# A minibinder against a putative pre-16S rRNA nuclease

The binder covers a surface in two parts on its target, a putative pre-16S rRNA nuclease from Bacteroidota (possibly a single domain of it). One part is a largely nonpolar helical face with arginines at one edge. The other is a neighboring loop that runs into a strand.

Target sequence: MSRILAIDYGTKRVGIAVTDPLQMIATPLASVHASEAVNFVIEYTKKEETECVVIGKPVQMDNTASESEKQIKVFIQTLRRQKPDLKIERYDERFTSVMAQQTLHTMGESKRMRKNKSVIDRTSAVIILQSYLLYRNNKIKHT

Starting binder, 65 residues: DEEEEEEMELFVLLVLFVERMLSIESKEEKERYANYFMKEILKEYPNVKSKVLDAFPEASKYLIQ

A model of the two together, with the target as the first chain:
Amino acid sequence: MSRILAIDYGTKRVGIAVTDPLQMIATPLASVHASEAVNFVIEYTKKEETECVVIGKPVQMDNTASESEKQIKVFIQTLRRQKPDLKIERYDERFTSVMAQQTLHTMGESKRMRKNKSVIDRTSAVIILQSYLLYRNNKIKHT
Amino acid sequence: DEEEEEEMELFVLLVLFVERMLSIESKEEKERYANYFMKEILKEYPNVKSKVLDAFPEASKYLIQ
């Protein structure tokens, strides 16, 4: 089997997580500037067999299209131009673990952790990827 | 501080691990998942065993070492 990448796309920074080759465990991979996200993904797929890239669909409190969703659309279009065979999926972040999200937010509020945004970005992507694996595995069992 | 970063990452990974373990019904599947998780985490976080037991003392029943 090959790895799966997950992207937590923020307007300035992008958190990235990856599975092992057996797609059993999600672990942190990187936090990169949004301007570098396409290149990071493309270069990673040259080194490691990658089945798909999963992009989180953020939870929104209002009806305005988020600026991140506009950037995500461009990010997807750019990935498809450069690697047409790369499978790209969206995953709704409302189905991610509430306990894990609360744990991450609580840890991020501590004084010593407020300067460590890259860990928060990477770990947020892990939460998305773990939830996606559970969702996909349940769907496969029922088809 | 790299050690603090690893501790944050590990703690969230352990929360997800526990949630995954609770969702698996088969005892045999639980054991396979726990063994695989520990093997992979030891590659990335070589001192994880003591931190796992400190954070989740009940996780000791899923360790193979």

All structures and binding effects described here are computed, and none has been measured.

The binder's helix 1 lies along the helical face, reaching from the target's Arg122 to its Leu134. Helix 2 covers the loop from the target's Asp20 to Ile25. Each round makes one substitution in the baseline, which is the best design so far.

## The target's loop, strand and charged edge

Evaluate Glu40Tyr: is the predicted result a better binder, a worse binder, or an equivalent one? It is about equivalent. The binder's Glu40, in helix 2, rests against the target's Ile25. Tyrosine keeps that contact and extends to the target's Thr27, but the extra coverage brings no evident benefit, and the starting design remains the baseline.

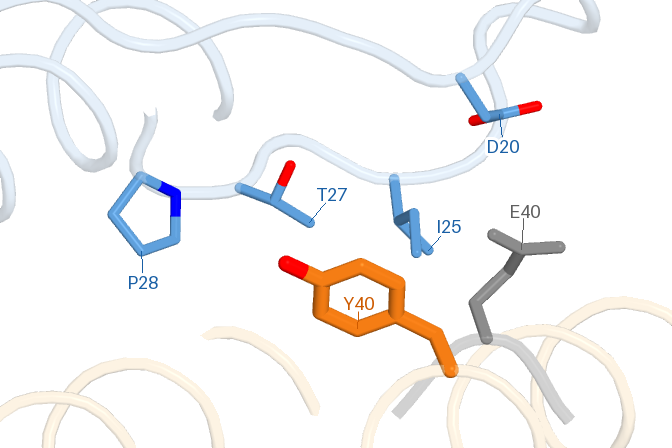
Glu40Tyr near the target's Ile25 and Thr27, with the old side chain in gray, the new one in orange and target residues in blue. In every panel, a dashed line is a polar contact in that particular model; the text counts only contacts that most of the models share.

Would you expect Phe11Glu to loosen the binder's hold on the target? No, it is predicted to tighten it greatly. In helix 1, Phe11 lies against the target's Thr103, whereas glutamate meets Met107 and forms a salt bridge with Arg112. The binder's Met8 and Glu9 also pick up the target's Asn116 and Thr123, respectively, and the backbone of its Leu16 hydrogen-bonds to Gln130. A negative charge probably suits this arginine-bearing edge better than an aromatic ring does. Phe11Glu enters the baseline.

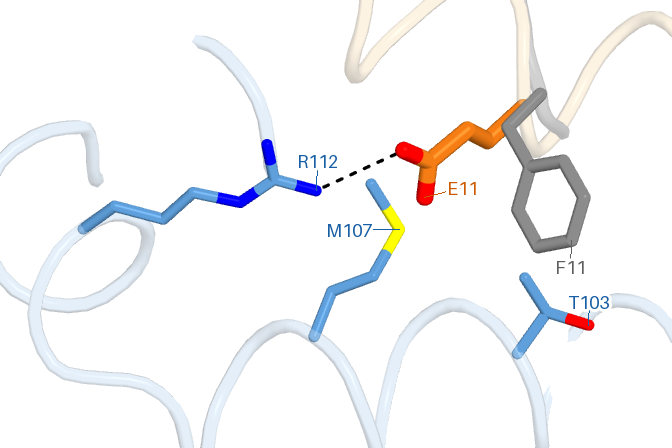
Phe11Glu with the target's Thr103, Met107 and Arg112.

How would Leu13Trp change the binder's engagement with the target? It weakens the modelled engagement sharply. Leu13, in helix 1, touches the target's Pro28, and tryptophan adds Thr27 and Val126. Although a few contacts appear elsewhere, the binder's Glu5 loses both Val119 and its salt bridge to Arg122, and Met8 leaves Asn116. The large ring may be nudging the helix out of position, so leucine stays.

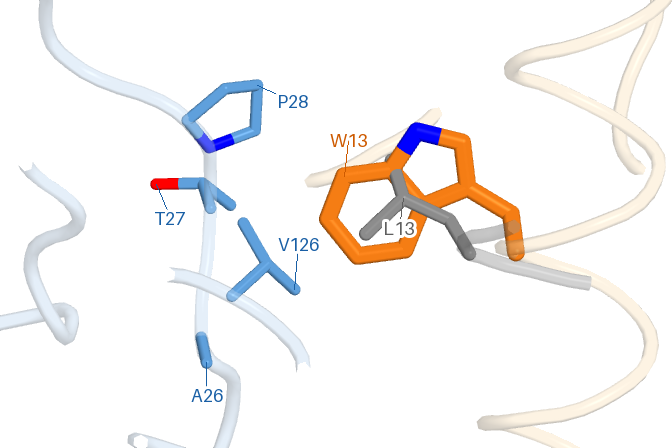
Leu13Trp among the target's Thr27, Pro28 and Val126.

Is the Glu4Pro variant predicted to bind more tightly than the baseline? No, about as tightly. Near the start of helix 1, Glu4 only grazes the target's Arg112 and Asn116, and proline makes no lasting contact. The binder's Glu3 forms a salt bridge to Arg112, while its Val15 and Leu16 slip off the target's Ala100. Proline is often tolerated in a helix's first turn, and the gains and losses may cancel. The baseline keeps Glu4.

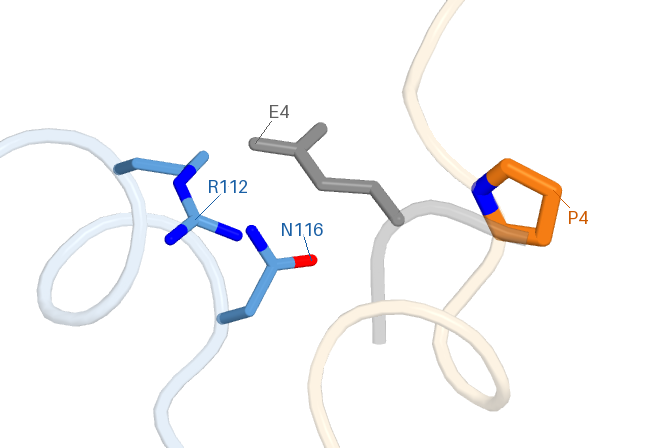
Glu4Pro beside the target's Arg112 and Asn116.

## Around the target's Gln130, Leu134 and Ile25

Evaluate Leu16Gly: should it give a better binder, a worse one, or an equivalent one? The prediction is a better binder. Leu16, in helix 1, contacts the target's Ala100, Ile127 and Gln130, while glycine merely brushes Gln130. The backbone hydrogen bond to Gln130 now comes from the binder's Val12, which also reaches Val126, and Glu4 gains a salt bridge to Arg112. A few other contacts lapse. Glycine usually destabilizes a helix, but removing the side chain here may let the helix settle more comfortably against the target. Leu16Gly joins Phe11Glu in the baseline.

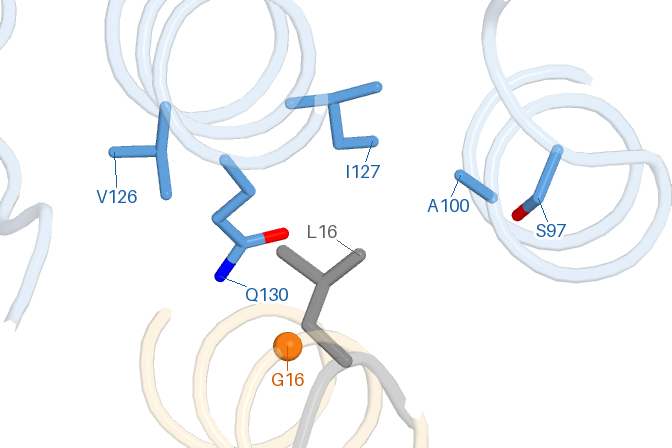
Leu16Gly with the target's Ala100, Val126, Ile127 and Gln130.

Would you expect Arg20Thr to loosen the binder's hold? No, the computed hold is essentially unchanged. The binder's Arg20, in helix 1, leans on the target's Leu134, which the shorter threonine scarcely reaches. Meanwhile the binder's Met8 gains the target's Met107, and Glu9 gains Thr123. The long side chain at position 20 appears dispensable, but replacing it offers no advantage, and arginine stays.

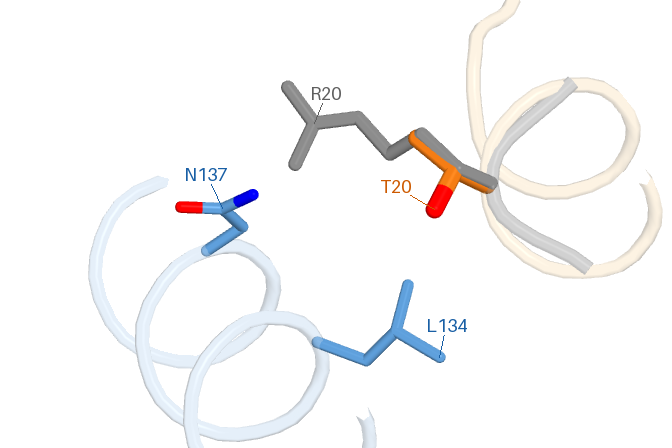
Arg20Thr near the target's Leu134 and Asn137.

How would Glu40Tyr change engagement now that the baseline carries Phe11Glu and Leu16Gly? It is predicted to weaken engagement. As before, tyrosine keeps glutamate's contact with the target's Ile25 and adds Thr27, so the contacts do not explain the different outcome. A substitution that is neutral in one design can evidently be costly in a close relative. Glu40 is retained.

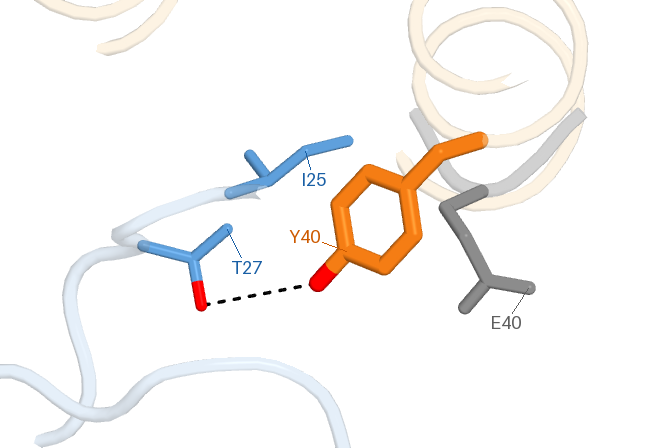
Glu40Tyr beside the target's Ile25 and Thr27.

Does the Arg20Phe variant bind more tightly than the baseline in the model? No, far less tightly. Where the binder's arginine meets only the target's Leu134, phenylalanine also meets Leu133 and Asn137, and the binder's Val12 loses Met107. A ring beside leucines looks chemically attractive. Since threonine is tolerated here, however, the likely trouble is the ring's rigid bulk more than the loss of charge. The substitution is dropped.

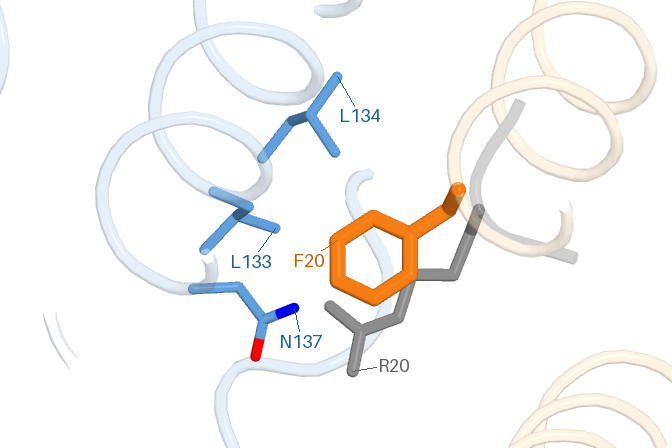
Arg20Phe against the target's Leu133, Leu134 and Asn137.

## Helix 2 and the far end of helix 1

Evaluate Arg32Lys: better, worse, or equivalent in predicted binding? It comes out equivalent. Neither side chain at this helix 2 position stays in contact with the target, and both carry a positive charge. The binder's Met8 picks up the target's Met107 without noticeable benefit, and the baseline stands.

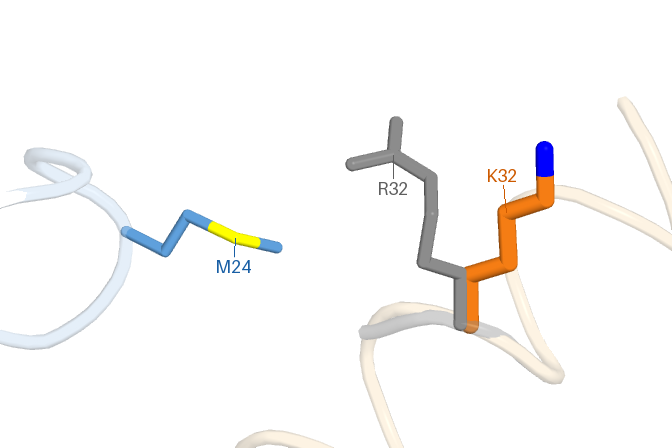
Arg32Lys with the target's Met24.

Would you expect Tyr36Phe to loosen the binder's hold? Yes, the modelled hold loosens. In helix 2, Tyr36 nestles against the target's Asp20, Leu22, Met24 and Ile25, and it hydrogen-bonds to Asp20. Phenylalanine preserves the packing but has no hydroxyl to make that bond. This clean comparison suggests that the bond to the aspartate matters, and tyrosine is kept.

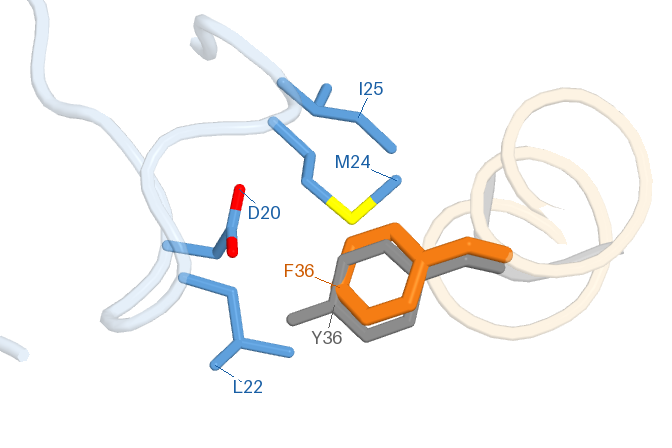
Tyr36Phe at the target's loop residues Asp20, Leu22, Met24 and Ile25.

How would Ser23Ala change the binder's engagement with the target? The computed engagement weakens. At the far end of helix 1, serine and alanine alike only skim the target's Leu134 and Lys141. The binder even gains contacts, including a hydrogen bond from Glu5 to the target's Asn116, so the interface gives no clear explanation. Serine's hydroxyl might help shape the end of the helix. Ser23 stays.

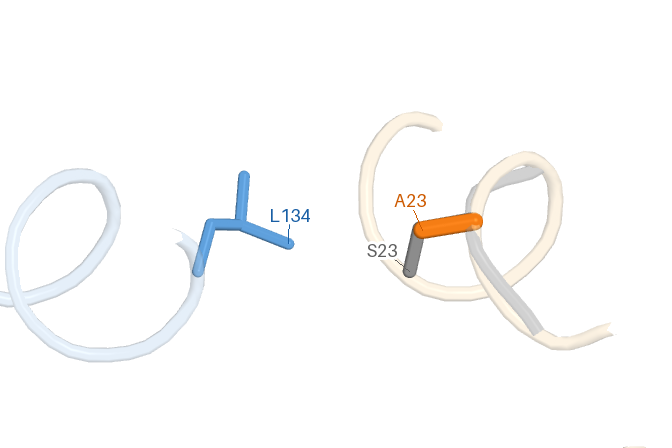
Ser23Ala near the target's Leu134.

Is the Ser23Arg variant expected to bind more tightly than the baseline? No, much less tightly. Unlike serine, arginine presses against the target's Met99 and Leu134, and the binder shifts on the target. Its Val12 and Leu13 move onto the target's Pro28, while Glu4 loses its salt bridge to Arg112 and Glu5 leaves Val119. The long side chain seems to displace the helix. Alanine also falls short, so small size alone is probably not enough, and serine remains.

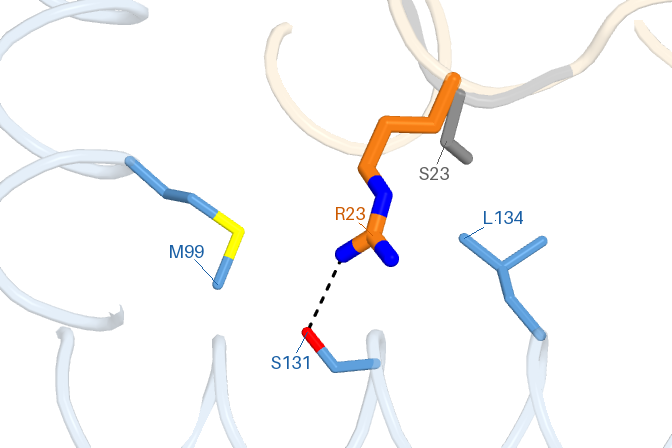
Ser23Arg with the target's Met99, Ser131 and Leu134, the old binder overlaid on the new pose.

Evaluate Glu40Ser: does the model give a better binder, a worse binder, or an equivalent one? It gives an equivalent one. Serine all but gives up glutamate's contact with the target's Ile25. Elsewhere the binder's Met8 trades the target's Met113 for Met107 and Ile120, among other small rearrangements. Position 40 seems to contribute little through packing, since neither shrinking nor enlarging it helps. The baseline is unchanged.

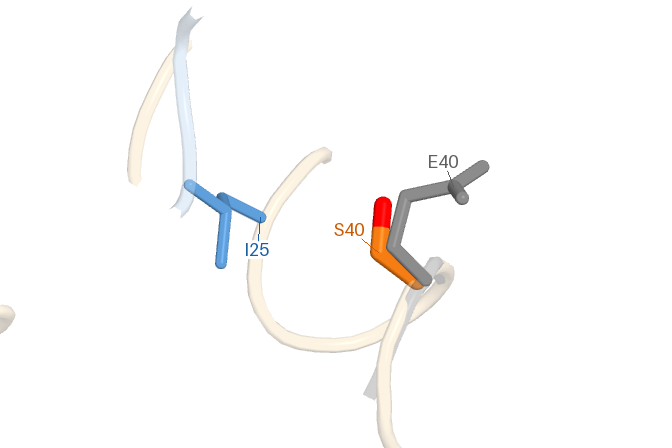
Glu40Ser beside the target's Ile25.

## Polar and nonpolar positions across the helices

Would you expect Glu5Gln to loosen the binder's hold? No, the predicted hold stays about the same. Glu5, early in helix 1, touches the target's Val119 and forms a salt bridge with Arg122. Glutamine keeps Val119 and hydrogen-bonds to both Arg122 and Asn116, while the binder's Glu4 loses its salt bridge to Arg112. Neutral hydrogen bonds can apparently stand in for the charge here. With nothing gained, Glu5 stays.

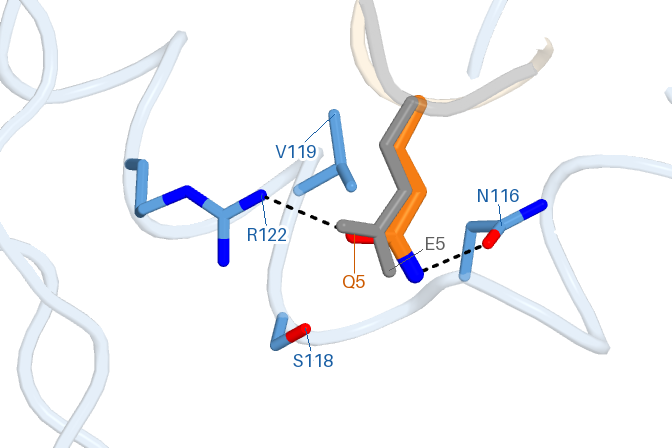
Glu5Gln among the target's Asn116, Val119 and Arg122.

How would Tyr33Trp change the binder's engagement with the target? It is predicted to weaken engagement severely. Tyr33, in helix 2, rests on the target's Met24. With tryptophan, the binder cannot be placed reliably on the target, so there are no new contacts to interpret. The larger ring may not fit beside the loop, or it may disturb the binder's own fold. Tyrosine is retained.

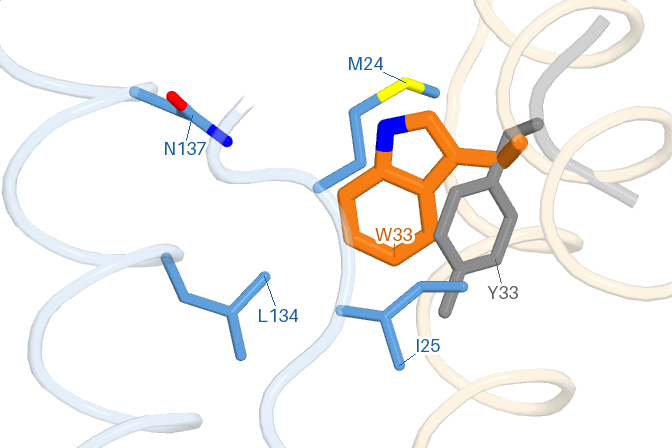
Tyr33Trp with the target's Met24, Ile25, Leu134 and Asn137, the variant overlaid on the earlier design's pose.

Does the Leu13Tyr variant bind more tightly than the baseline in the model? No, less tightly. In this baseline, Leu13 touches the target's Thr27. Tyrosine spreads to Ile25 and Pro28 as well, but the neighboring binder residue Val12 loses the target's Met107 and Ile127. As with tryptophan, an aromatic ring seems to gain local contact at the expense of the rest of helix 1. Leucine stays.

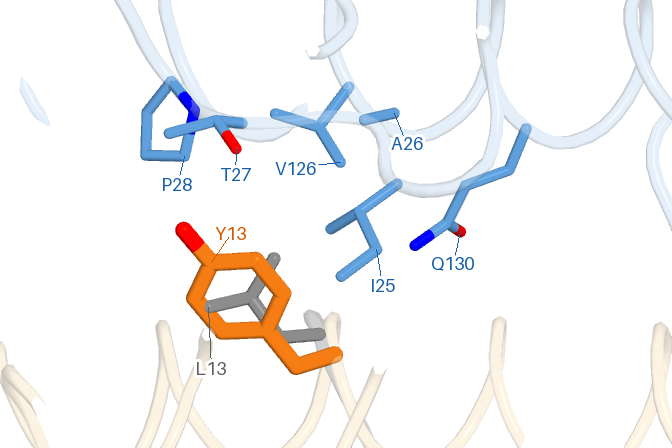
Leu13Tyr along the target's Ile25, Thr27 and Pro28.

Evaluate Glu7Asp: is the expected result better binding, worse binding, or equivalent binding? It is equivalent. This helix 1 position makes no persistent contact with the target in either form, and the shorter aspartate preserves the negative charge. The binder's Met8 exchanges the target's Met113 for Met107, with no apparent consequence. The baseline keeps Glu7.

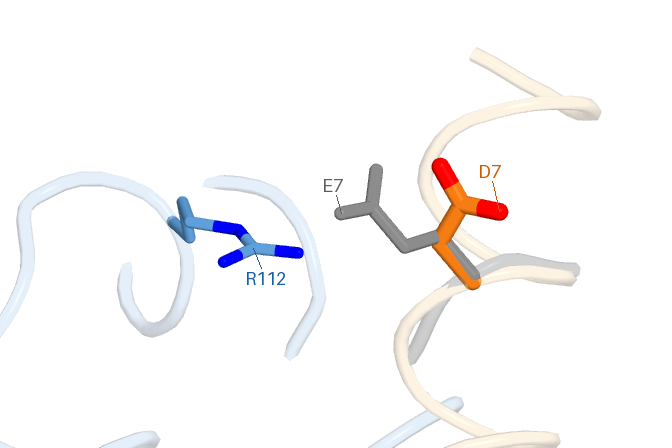
Glu7Asp with the target's Arg112.

Would you expect Phe37Leu to loosen the binder's hold? Yes, it is predicted to loosen it greatly. Both side chains contact the target's Ile25 from helix 2, so the direct contact does not explain the loss. Changes appear in helix 1, where Met8 gains the target's Met107 but loses Val119, and Val12 loses Met107. The phenyl ring may fill space that leucine cannot, perhaps bracing the binder's helices as well as covering Ile25. Phe37 is kept.

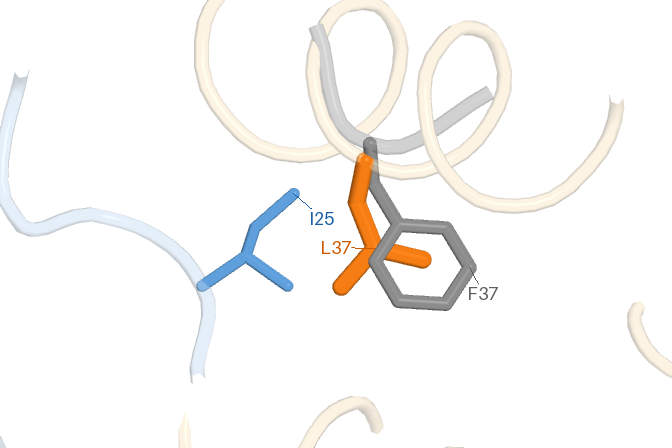
Phe37Leu against the target's Ile25.

How would Lys51Val change the binder's engagement with the target? It leaves the computed engagement about the same. Position 51 lies in helix 3, away from the interface, and neither lysine nor valine holds a contact with the target. The binder's Met8 gains the target's Met107, and Glu4 lies less closely against Arg112. The substitution is not carried forward.

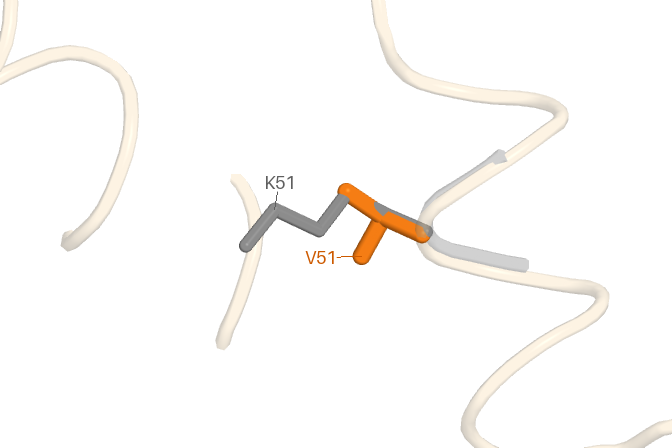
Lys51Val, with no target residue close enough to be drawn.

## What this target wants from a binder

The best design overall is Phe11Glu/Leu16Gly. It is predicted to bind far better than the starting design, and its interface is modelled with confidence.

Final binder: DEEEEEEMELEVLLVGFVERMLSIESKEEKERYANYFMKEILKEYPNVKSKVLDAFPEASKYLIQ

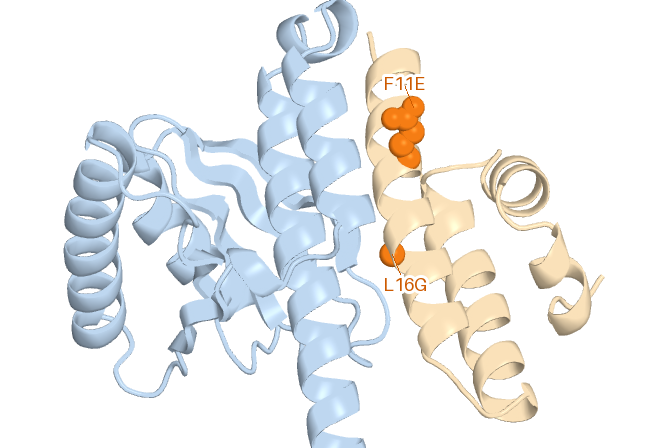
The whole final complex, with the target in pale blue, the binder in pale orange and the side chains that differ from the start as orange spheres.

On the target's helical face, the predictions favor a closely seated helix with modest nonpolar side chains. The binder's Met8, Val12 and Val15 carry this packing, although none is itself varied. Val12 lies against the target's Met107, Thr123, Val126 and Ile127, and its backbone hydrogen-bonds to Gln130. Glycine is preferred to leucine at binder position 16, and leucine to a large aromatic at 13.

At the edges, the predictions favor acidic or polar partners. The binder's Glu4 pairs with the target's Arg112, Glu5 and Glu9 pair with Arg122, and Glu19 hydrogen-bonds to Ser97. Glutamine serves equally well at position 5. Glutamate is strongly preferred to phenylalanine at 11, although its salt bridge is not among the final design's steady contacts, so that bond may not be the whole reason.

At the target's loop, the predictions favor particular aromatics on the binder: Tyr33 against Met24, Phe37 against Ile25, and Tyr36 with its hydroxyl bonded to Asp20. Binder positions 4, 7, 32 and 51 tolerate the substitutions tried, as do 20 and 40 when given a small polar residue.

The predictions argue against trimming Tyr36 or Phe37, replacing Ser23 with alanine or arginine, and adding bulky rings at binder positions 13, 20, 33 or 40. On this surface, a side chain that reaches more of the target often gives weaker predicted binding, so it is best judged by how well the whole binder sits around it.